# A helical minibinder against a MerR family regulator

The target was a MerR family transcriptional regulator from Bacillaceae: MYRIGELAKLANVSKRTIDYYTQIGLLHAEKTSQSNYRLYSEQALADIHFIEECKVFNMSLQDIKERMELKKSKTNEEDKLIKQAEILATHMKQLEHEIKELKPIFDKMNGEKQELIASRISPQSMALMQSLMVLLH

The starting design was a 74-residue minibinder: QKKLLKKLKEIVAKQQREEKEYEEFMKRQEENPDEALSDEEIDKVRKKYYSNFYNILLKIIRLMRKLVESLIKQ

Predicted complex (target, then binder):
């Protein structure tokens, strides 16, 4: 069990961020004593890490909430996979759009700048593809 | 679905081979300065490789999206 300050330190986020996530329903405090502090479980730490990863992919808070509900749901494994696949497809549409919009700018760069940009994109693209291959196996 | 996955694997394998060939080409330029192409010619090769890389990346992402969408439609 963690107090909000301990959780913020462990998760490397501000107390304000934890308050916000709790207020909008993404996190749950496990217990309140008769004192004024909230307690968070190890699950809250894992949930914060998940939320922060989803934000890297520009997911809306509604999409993040739906995916978290899938992880905690007692639904069968097939339903969880389908819903996770829907979220993944949405992320891939957004990624495709962003990459397509950058192409005219990319094509105007010299080869050294193109190499620099490709070196930053390629590992992330490979990780995505590897994750997809494992998921679709 | 199986056809999309096969096509995706083939495109990725082709890109991996092209990347290896490009890296070997660039290594030869560094190791053999007396026979090396000019900086201008090397930049032309680099631009051609990365233009093709970018197009393949878009195709890979599109195929991955289509594969995921085909699973949802079941």
């Amino acid at each position: 069990m963690y107090r909000i300050g301990e959780l913020a330190k462990l998760a490397n986020v501000s107390k304000r961020t934890i308050d916000y996530y709790t207020q909008i329903g993404l996190l749950h405090a496990e217990k309140t004593s008769q004192s004024n502090y909230r307690l968070y479980s190890e699950q809250a730490l894992a949930d914060i890490h998940f939320i922060e990863e989803c934000k890297v992919f520009n997911m809306s808070l509604q999409d993040i909430k739906e995916r978290m509900e899938l992880k905690k749901s007692k639904t069968n494994e097939e339903d969880k996979l389908i819903k996770q696949a829907e979220i993944l497809a949405t992320h891939m549409k957004q990624l495709e759009h962003e990459i397509k919009e950058l192409k005219p700018i990319f094509d105007k760069m010299n080869g050294e700048k193109q190499e620099l940009i490709a070196s930053r994109i390629s590992p992330q693209s490979m990780a995505l593809m590897q994750s997809l291959m494992v998921l679709l196996h | 679905q199986k056809k999309l996955l096969k096509k995706l694997k083939e495109i990725v394998a082709k890109q991996q081979r092209e990347e290896k060939e490009y890296e070997e080409f660039m290594k030869r330029q560094e190791e053999n300065p007396d026979e090396a192409l000019s900086d201008e010619e090397i930049d032309k090769v680099r631009k051609k490789y990365y233009s093709n890389f970018y197009n393949i990346l878009l195709k890979i992402i599109r195929l991955m999206r289509k594969l995921v969408e085909s699973l949802i439609k079941q």

The binder's second helix lay along a largely helical site, where target M92, I99, F106 and L132 offered nonpolar surface beside the charges of E96, K103 and E115. All structures and effects on binding were computed, and none was measured. Each variant was made from the running best, initially the starting design, and compared with it.

## The contact face of helix 2

In D43->L + M64->F, the original aspartate hydrogen-bonded to the backbone of target G111, and the methionine nestled among target M92, L128, M129 and L132. The pair was predicted to be deleterious. The variant could not be placed reliably, leaving a lost hydrogen bond and a crowding ring as possible causes.

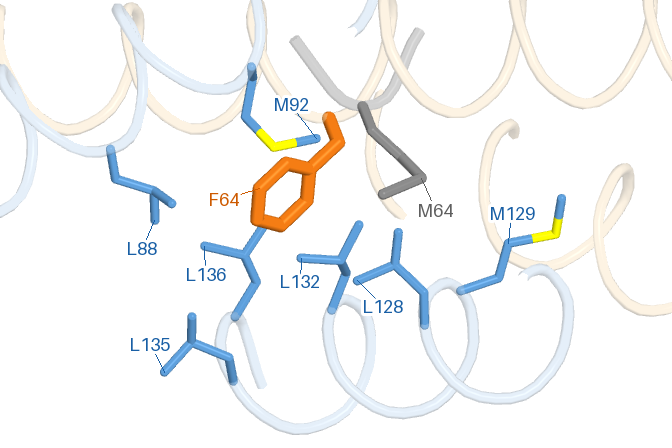
M64->F near target M92, L128 and L132, with the old side chain gray, the new one orange and target residues blue. Each close-up shows one of several predicted models, with close polar atoms joined by dashes; some don't hold up in repeat predictions, and the text doesn't count them.

F53->V + I61->Y replaced a ring resting on target A118 and an isoleucine against target L95, E96 and I99. The predicted effect was neutral. Y61 hydrogen-bonded to target S125 while V53 only grazed A118, so a gain may have offset a loss. Neither was kept.

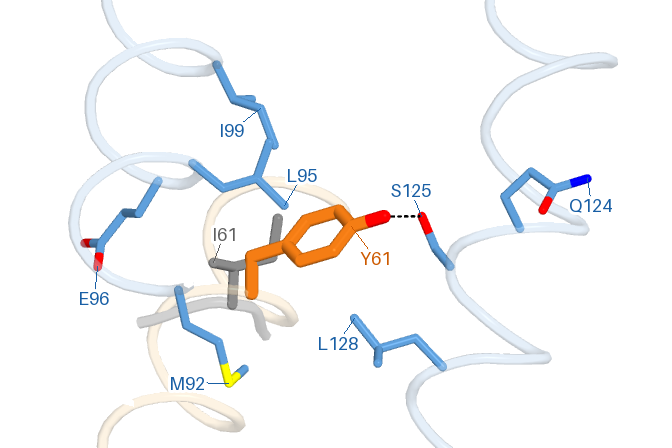
I61->Y among target L95, I99, S125 and L128.

Before Y54->E + L58->V + L67->F, the tyrosine lay against target I99, L102, K103 and F106 and hydrogen-bonded to the backbone there. L58 touched target I99 and K100, and L67 target L136. This was a poorer predicted binder, of uncertain placement. A carboxylate may have suited the tyrosine's largely nonpolar surroundings badly.

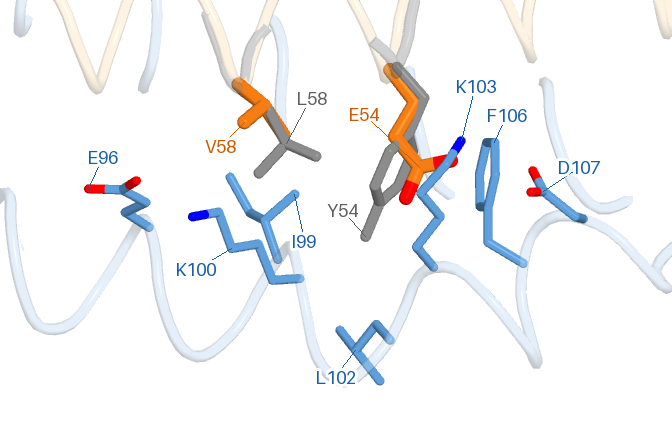
Y54->E + L58->V beside target I99, K100, K103 and F106.

L8->I + Q16->E + Y54->K changed the same tyrosine and two helix 1 residues with little target contact. Weaker binding was expected, and no dependable arrangement emerged. Position 54 perhaps disfavored either charge, although neither was tested alone.

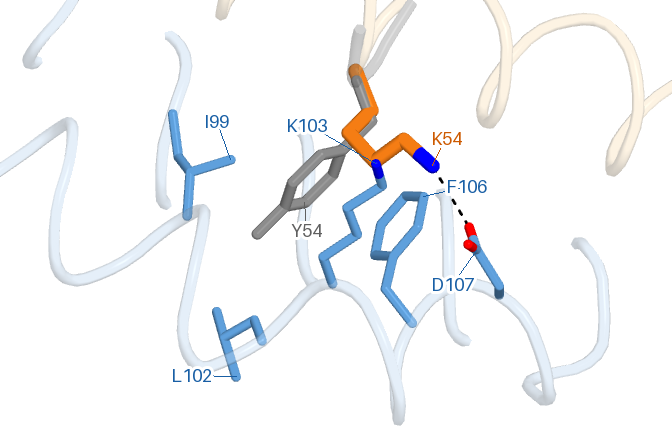
Y54->K beside target I99, K103 and F106.

M64->W + V68->M enlarged two side chains that met target M92, the valine also touching target A85, L88 and A89. The combination was predicted to be deleterious. Overcrowding was plausible, but the modelled complex was too uncertain to show it.

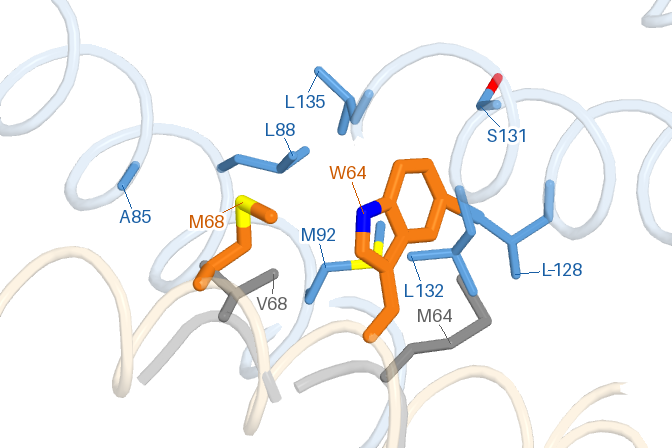
M64->W + V68->M near target L88, M92 and L132.

L8->M + L57->A + R65->Q altered the unengaged L8, a leucine against target I121, and an arginine that lay along target M92 and K93 and formed a salt bridge with E96. The variant was expected to be a weaker binder. Its position was unresolved, though glutamine could not have preserved the salt bridge.

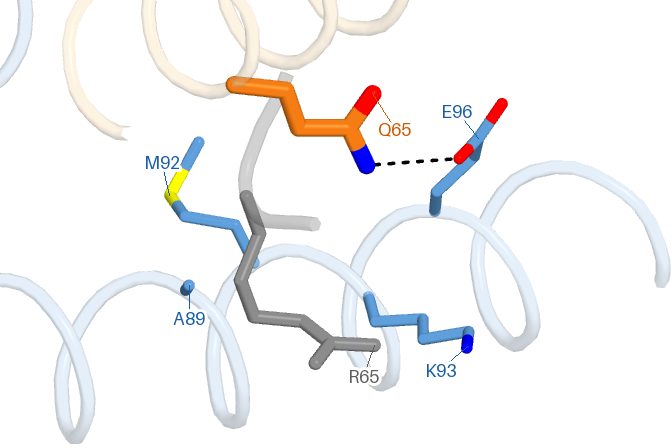
R65->Q beside target M92, K93 and E96.

With K47->W + M64->L + E69->N, the methionine changed alongside residues that merely brushed the target, K47 around the M109–N110 loop and E69 at A89. A poorer predicted binder resulted, without a trustworthy placement. Methionine's flexible, unbranched chain may have fitted better than leucine or a ring, though other substitutions always came along.

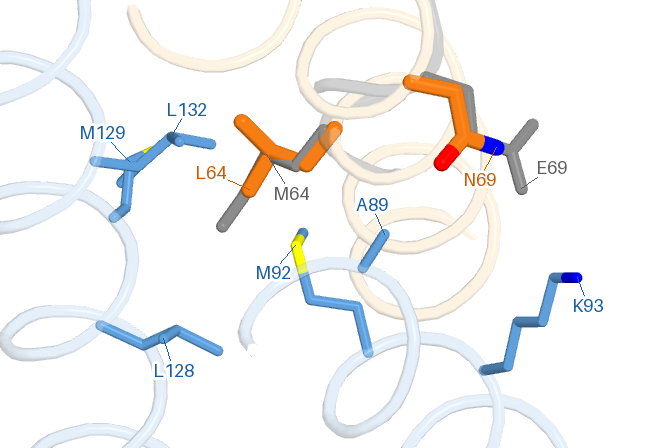
M64->L + E69->N, laid onto the earlier design's pose, near target A89, M92 and L132.

## Around target K103 and the adjoining loop

K47->Q + Y54->L + N55->D replaced that loosely placed lysine, the tyrosine between target I99 and F106, and an asparagine hydrogen-bonded to target K103. It was predicted to be strongly beneficial and became the running best. Q47 hydrogen-bonded to the backbone of target M109 and rested against N110 and Q114. L54 retained contact with target I99, K103 and F106, while D55 formed a salt bridge with K103. Compact nonpolar packing beside a complementary charge probably outweighed the tyrosine's lost hydrogen bonds, but the credit could not be divided.

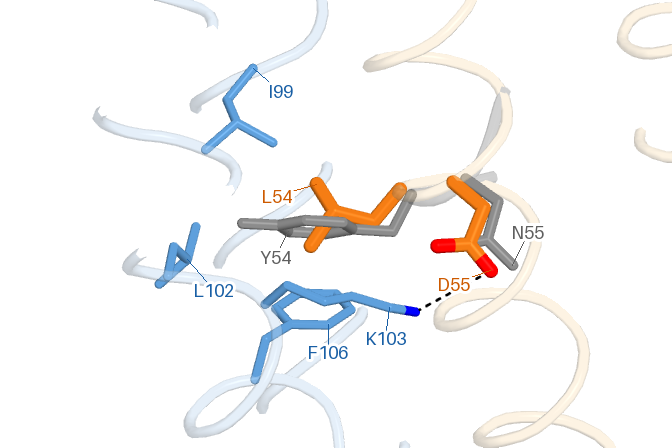
Y54->L + N55->D beside target I99, K103 and F106.

Q47->I + Y50->R exchanged the new glutamine and a tyrosine that touched target F106, Q114, E115 and A118, hydrogen-bonding to E115. A much weaker binder was expected, with no reliable geometry. Isoleucine's side chain could not bond to the loop, and arginine probably replaced the broad ring poorly despite the acidic neighbor.

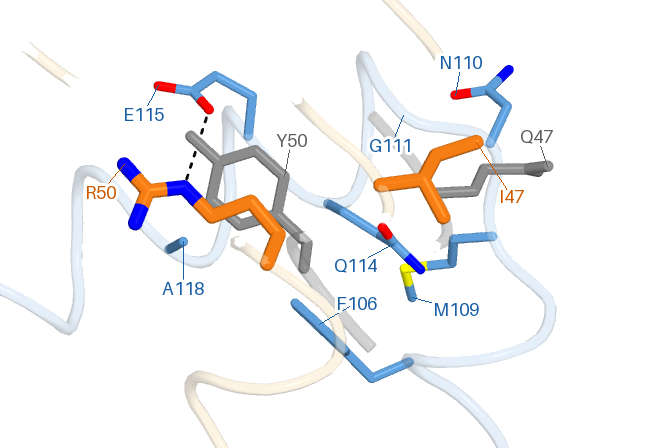
Q47->I + Y50->R near target F106, M109, Q114 and E115.

R46->A + I72->L affected opposite ends of helix 2, where R46 formed a salt bridge with target E115 and I72 touched target A85 and E86. The pair was predicted to be deleterious. A46 scarcely reached the target, while L72 extended to target I82. Either the lost charge pair or the altered branching could have been responsible.

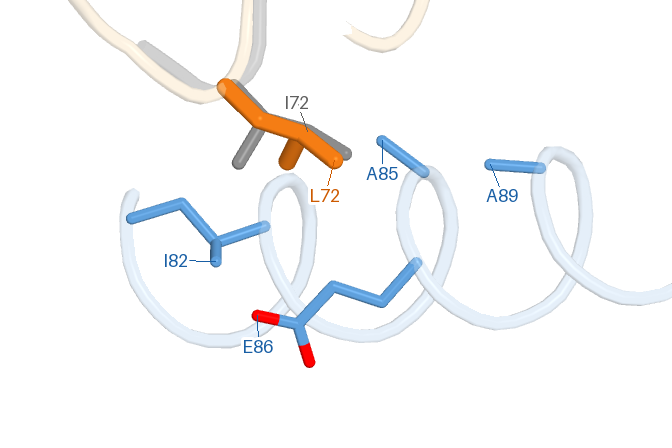
I72->L beside target I82, A85 and E86.

R46->A + F53->Y removed the same arginine and added a hydroxyl to the ring on target A118. This was a far better predicted binder, and both substitutions were carried forward. A46 touched target G111, and Y53 stayed on A118. The salt bridge was evidently dispensable here, but the contacts did not explain the gain.

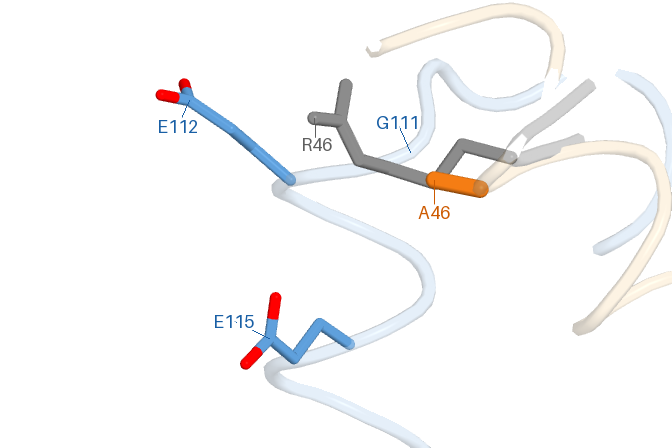
R46->A beside target G111, E112 and E115.

## The central patch and the target's C-terminal stretch

L5->F + L54->F put rings in place of leucines touching target L136 and the I99, K103 and F106 patch, respectively. The change was predicted to be strongly deleterious. F5 met target M133 and F54 added target L102, but binder L57, I61 and L67 lost contacts, suggesting that bulk shifted the helix. Binder S51 gained hydrogen bonds to target K103 and D107, apparently without compensating.

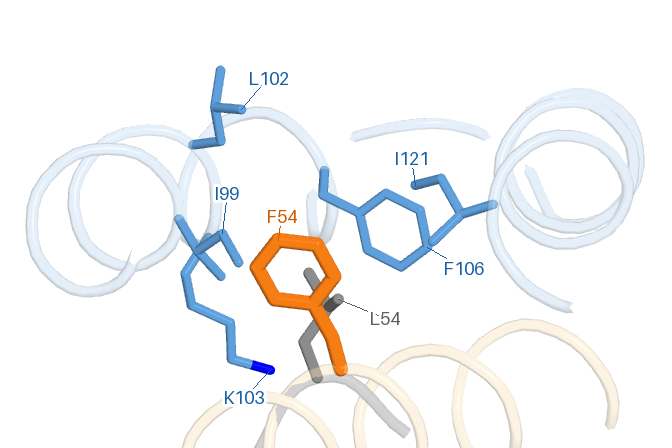
L54->F among target I99, L102, K103 and F106.

In L37->A + Y53->W, the loop leucine had no lasting target contact, and the tyrosine rested on target A118. Binding was expected to weaken. W53 additionally reached target F106, I121 and S122, yet binder I61 and V68 left target M92. Local gains may have cost packing farther along.

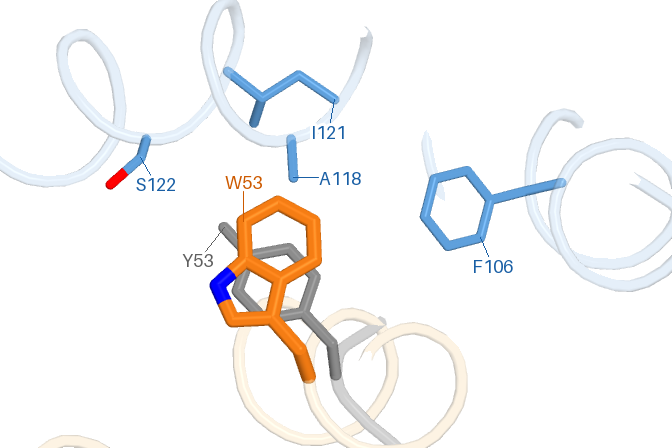
Y53->W near target F106, A118, I121 and S122.

L67->M + L71->K changed leucines that together covered target L132, L135 and L136. It gave a poorer predicted binder. M67 moved to target L136 and K71 hydrogen-bonded to that residue's backbone, probably a poor exchange for nonpolar packing.

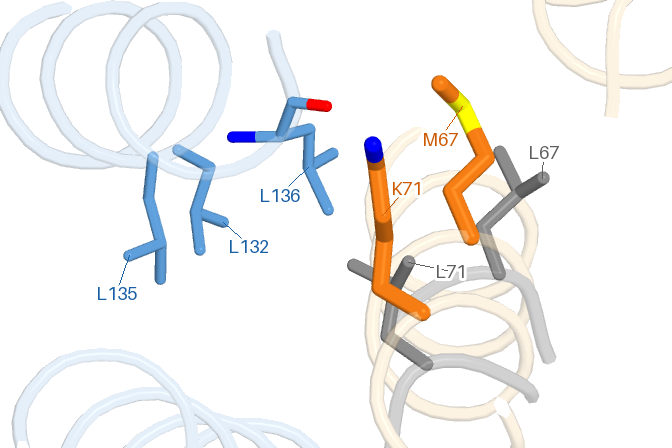
L67->M + L71->K beside target L132, L135 and L136.

Y53->E + L54->F + L58->F replaced the ring on target A118 and both leucines around target I99, of which L58 also touched target E96 and K100. Much weaker binding was expected. E53 made only glancing contact, F58 lost target K100, and binder R62 lost its salt bridge with target E96. As before, rings may have fitted less well than leucines.

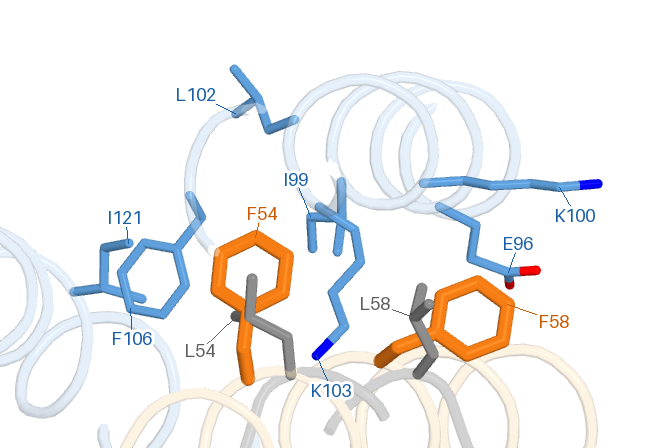
L54->F + L58->F near target E96, I99, K100 and F106.

L58->D + L71->P exchanged that central leucine and the one on target L135 and L136. The pair was predicted to be strongly deleterious. D58 retained only target I99, and P71 made no lasting contact. Aspartate may have been repelled by target E96, while proline could have disturbed the helix end.

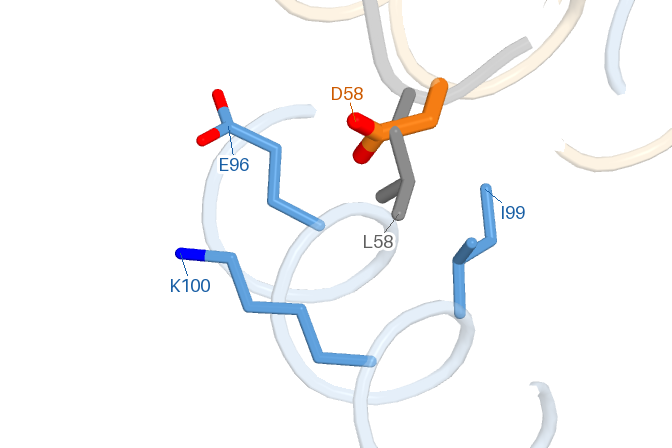
L58->D beside target E96, I99 and K100.

Y53->F + L58->V trimmed the tyrosine on target A118 and the leucine spanning target E96, I99 and K100. The result was a far poorer predicted binder. F53 still touched A118, but V58 no longer reached E96, and binder L54 lost target I99. Both the hydroxyl and leucine's reach may have mattered.

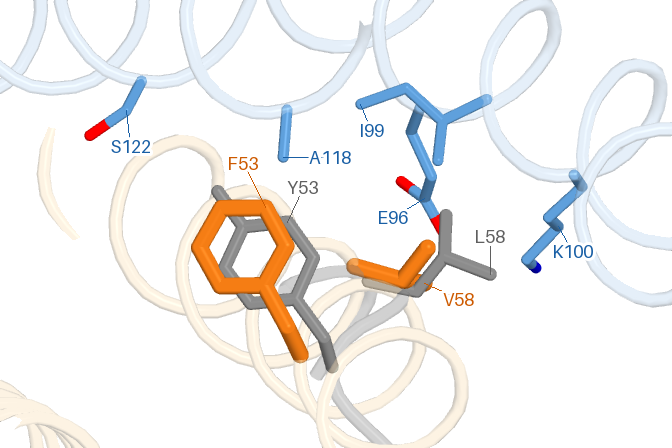
Y53->F + L58->V near target E96, I99, K100 and A118.

I61->Y + I72->V replaced isoleucines lying against target M92 and L95, and target A85 and E86, respectively. The variant was expected to be a much weaker binder. Y61 again bonded to target S125, V72 kept the same partners, and binder L57 lost target I99. Since Y61 had appeared in a neutral variant, the changed background or the shorter V72 may have contributed.

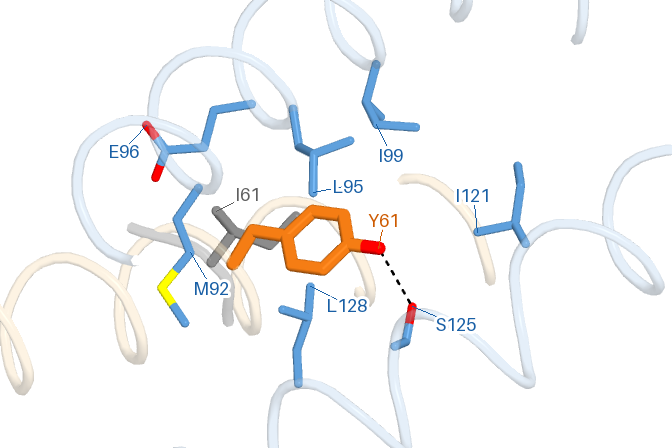
I61->Y among target M92, L95, I99 and S125.

In Q15->E + L57->Q, the helix 1 glutamine had no regular target partner, and the leucine touched target I99. The pair was predicted to be beneficial and was kept. Q57 hydrogen-bonded to target S125, while E15 remained unengaged. Binder L5 and L8 settled against target F57, and binder K9 against target V56. The new hydrogen bond and the helix 1 packing may both have helped.

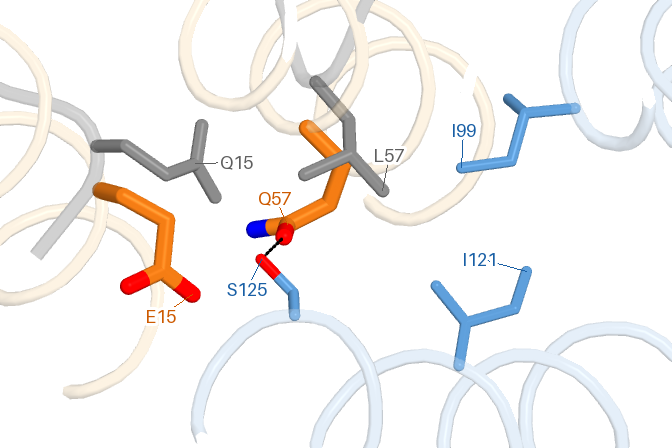
Q15->E + L57->Q, with target I99, I121 and S125.

## The whole interface

That variant was the overall best, a far better predicted binder than the start, with a confidently modelled interface. It carried Q15->E + R46->A + K47->Q + F53->Y + Y54->L + N55->D + L57->Q.

Its sequence was: QKKLLKKLKEIVAKEQREEKEYEEFMKRQEENPDEALSDEEIDKVAQKYYSNYLDIQLKIIRLMRKLVESLIKQ

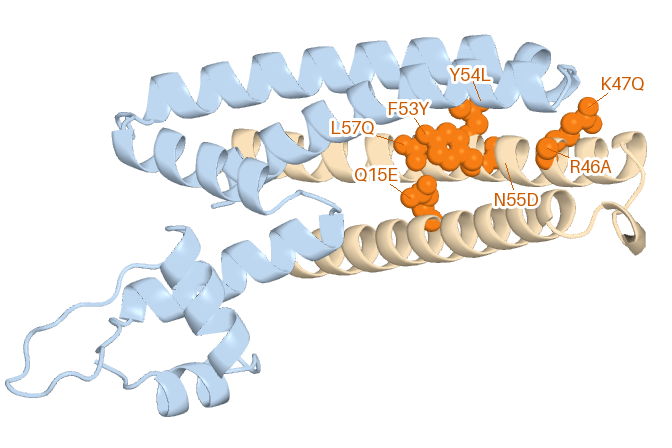
The final complex, with the target pale blue, the binder pale orange and side chains differing from the start as orange spheres.

Because substitutions came in groups, preferences at single positions remained inferences. The predictions favored a stripe of moderately sized nonpolar binder residues: L54 and L58 around target I99, then I61, M64 and V68 around target M92, with L67, L71 and I72 completing it. They favored tyrosines at binder positions 50 and 53, and helix 1 lying against target F57. Along the edges they favored matched polar groups, with binder Q47 on the target's loop backbone, S51 and D55 on target K103, Q57 on target S125, and R65 on target E96. They disfavored variants with charges at binder positions 50, 54, 58 or 71, rings at 54, 58 or 64, a shortened side chain at 58, or proline near the end of helix 2.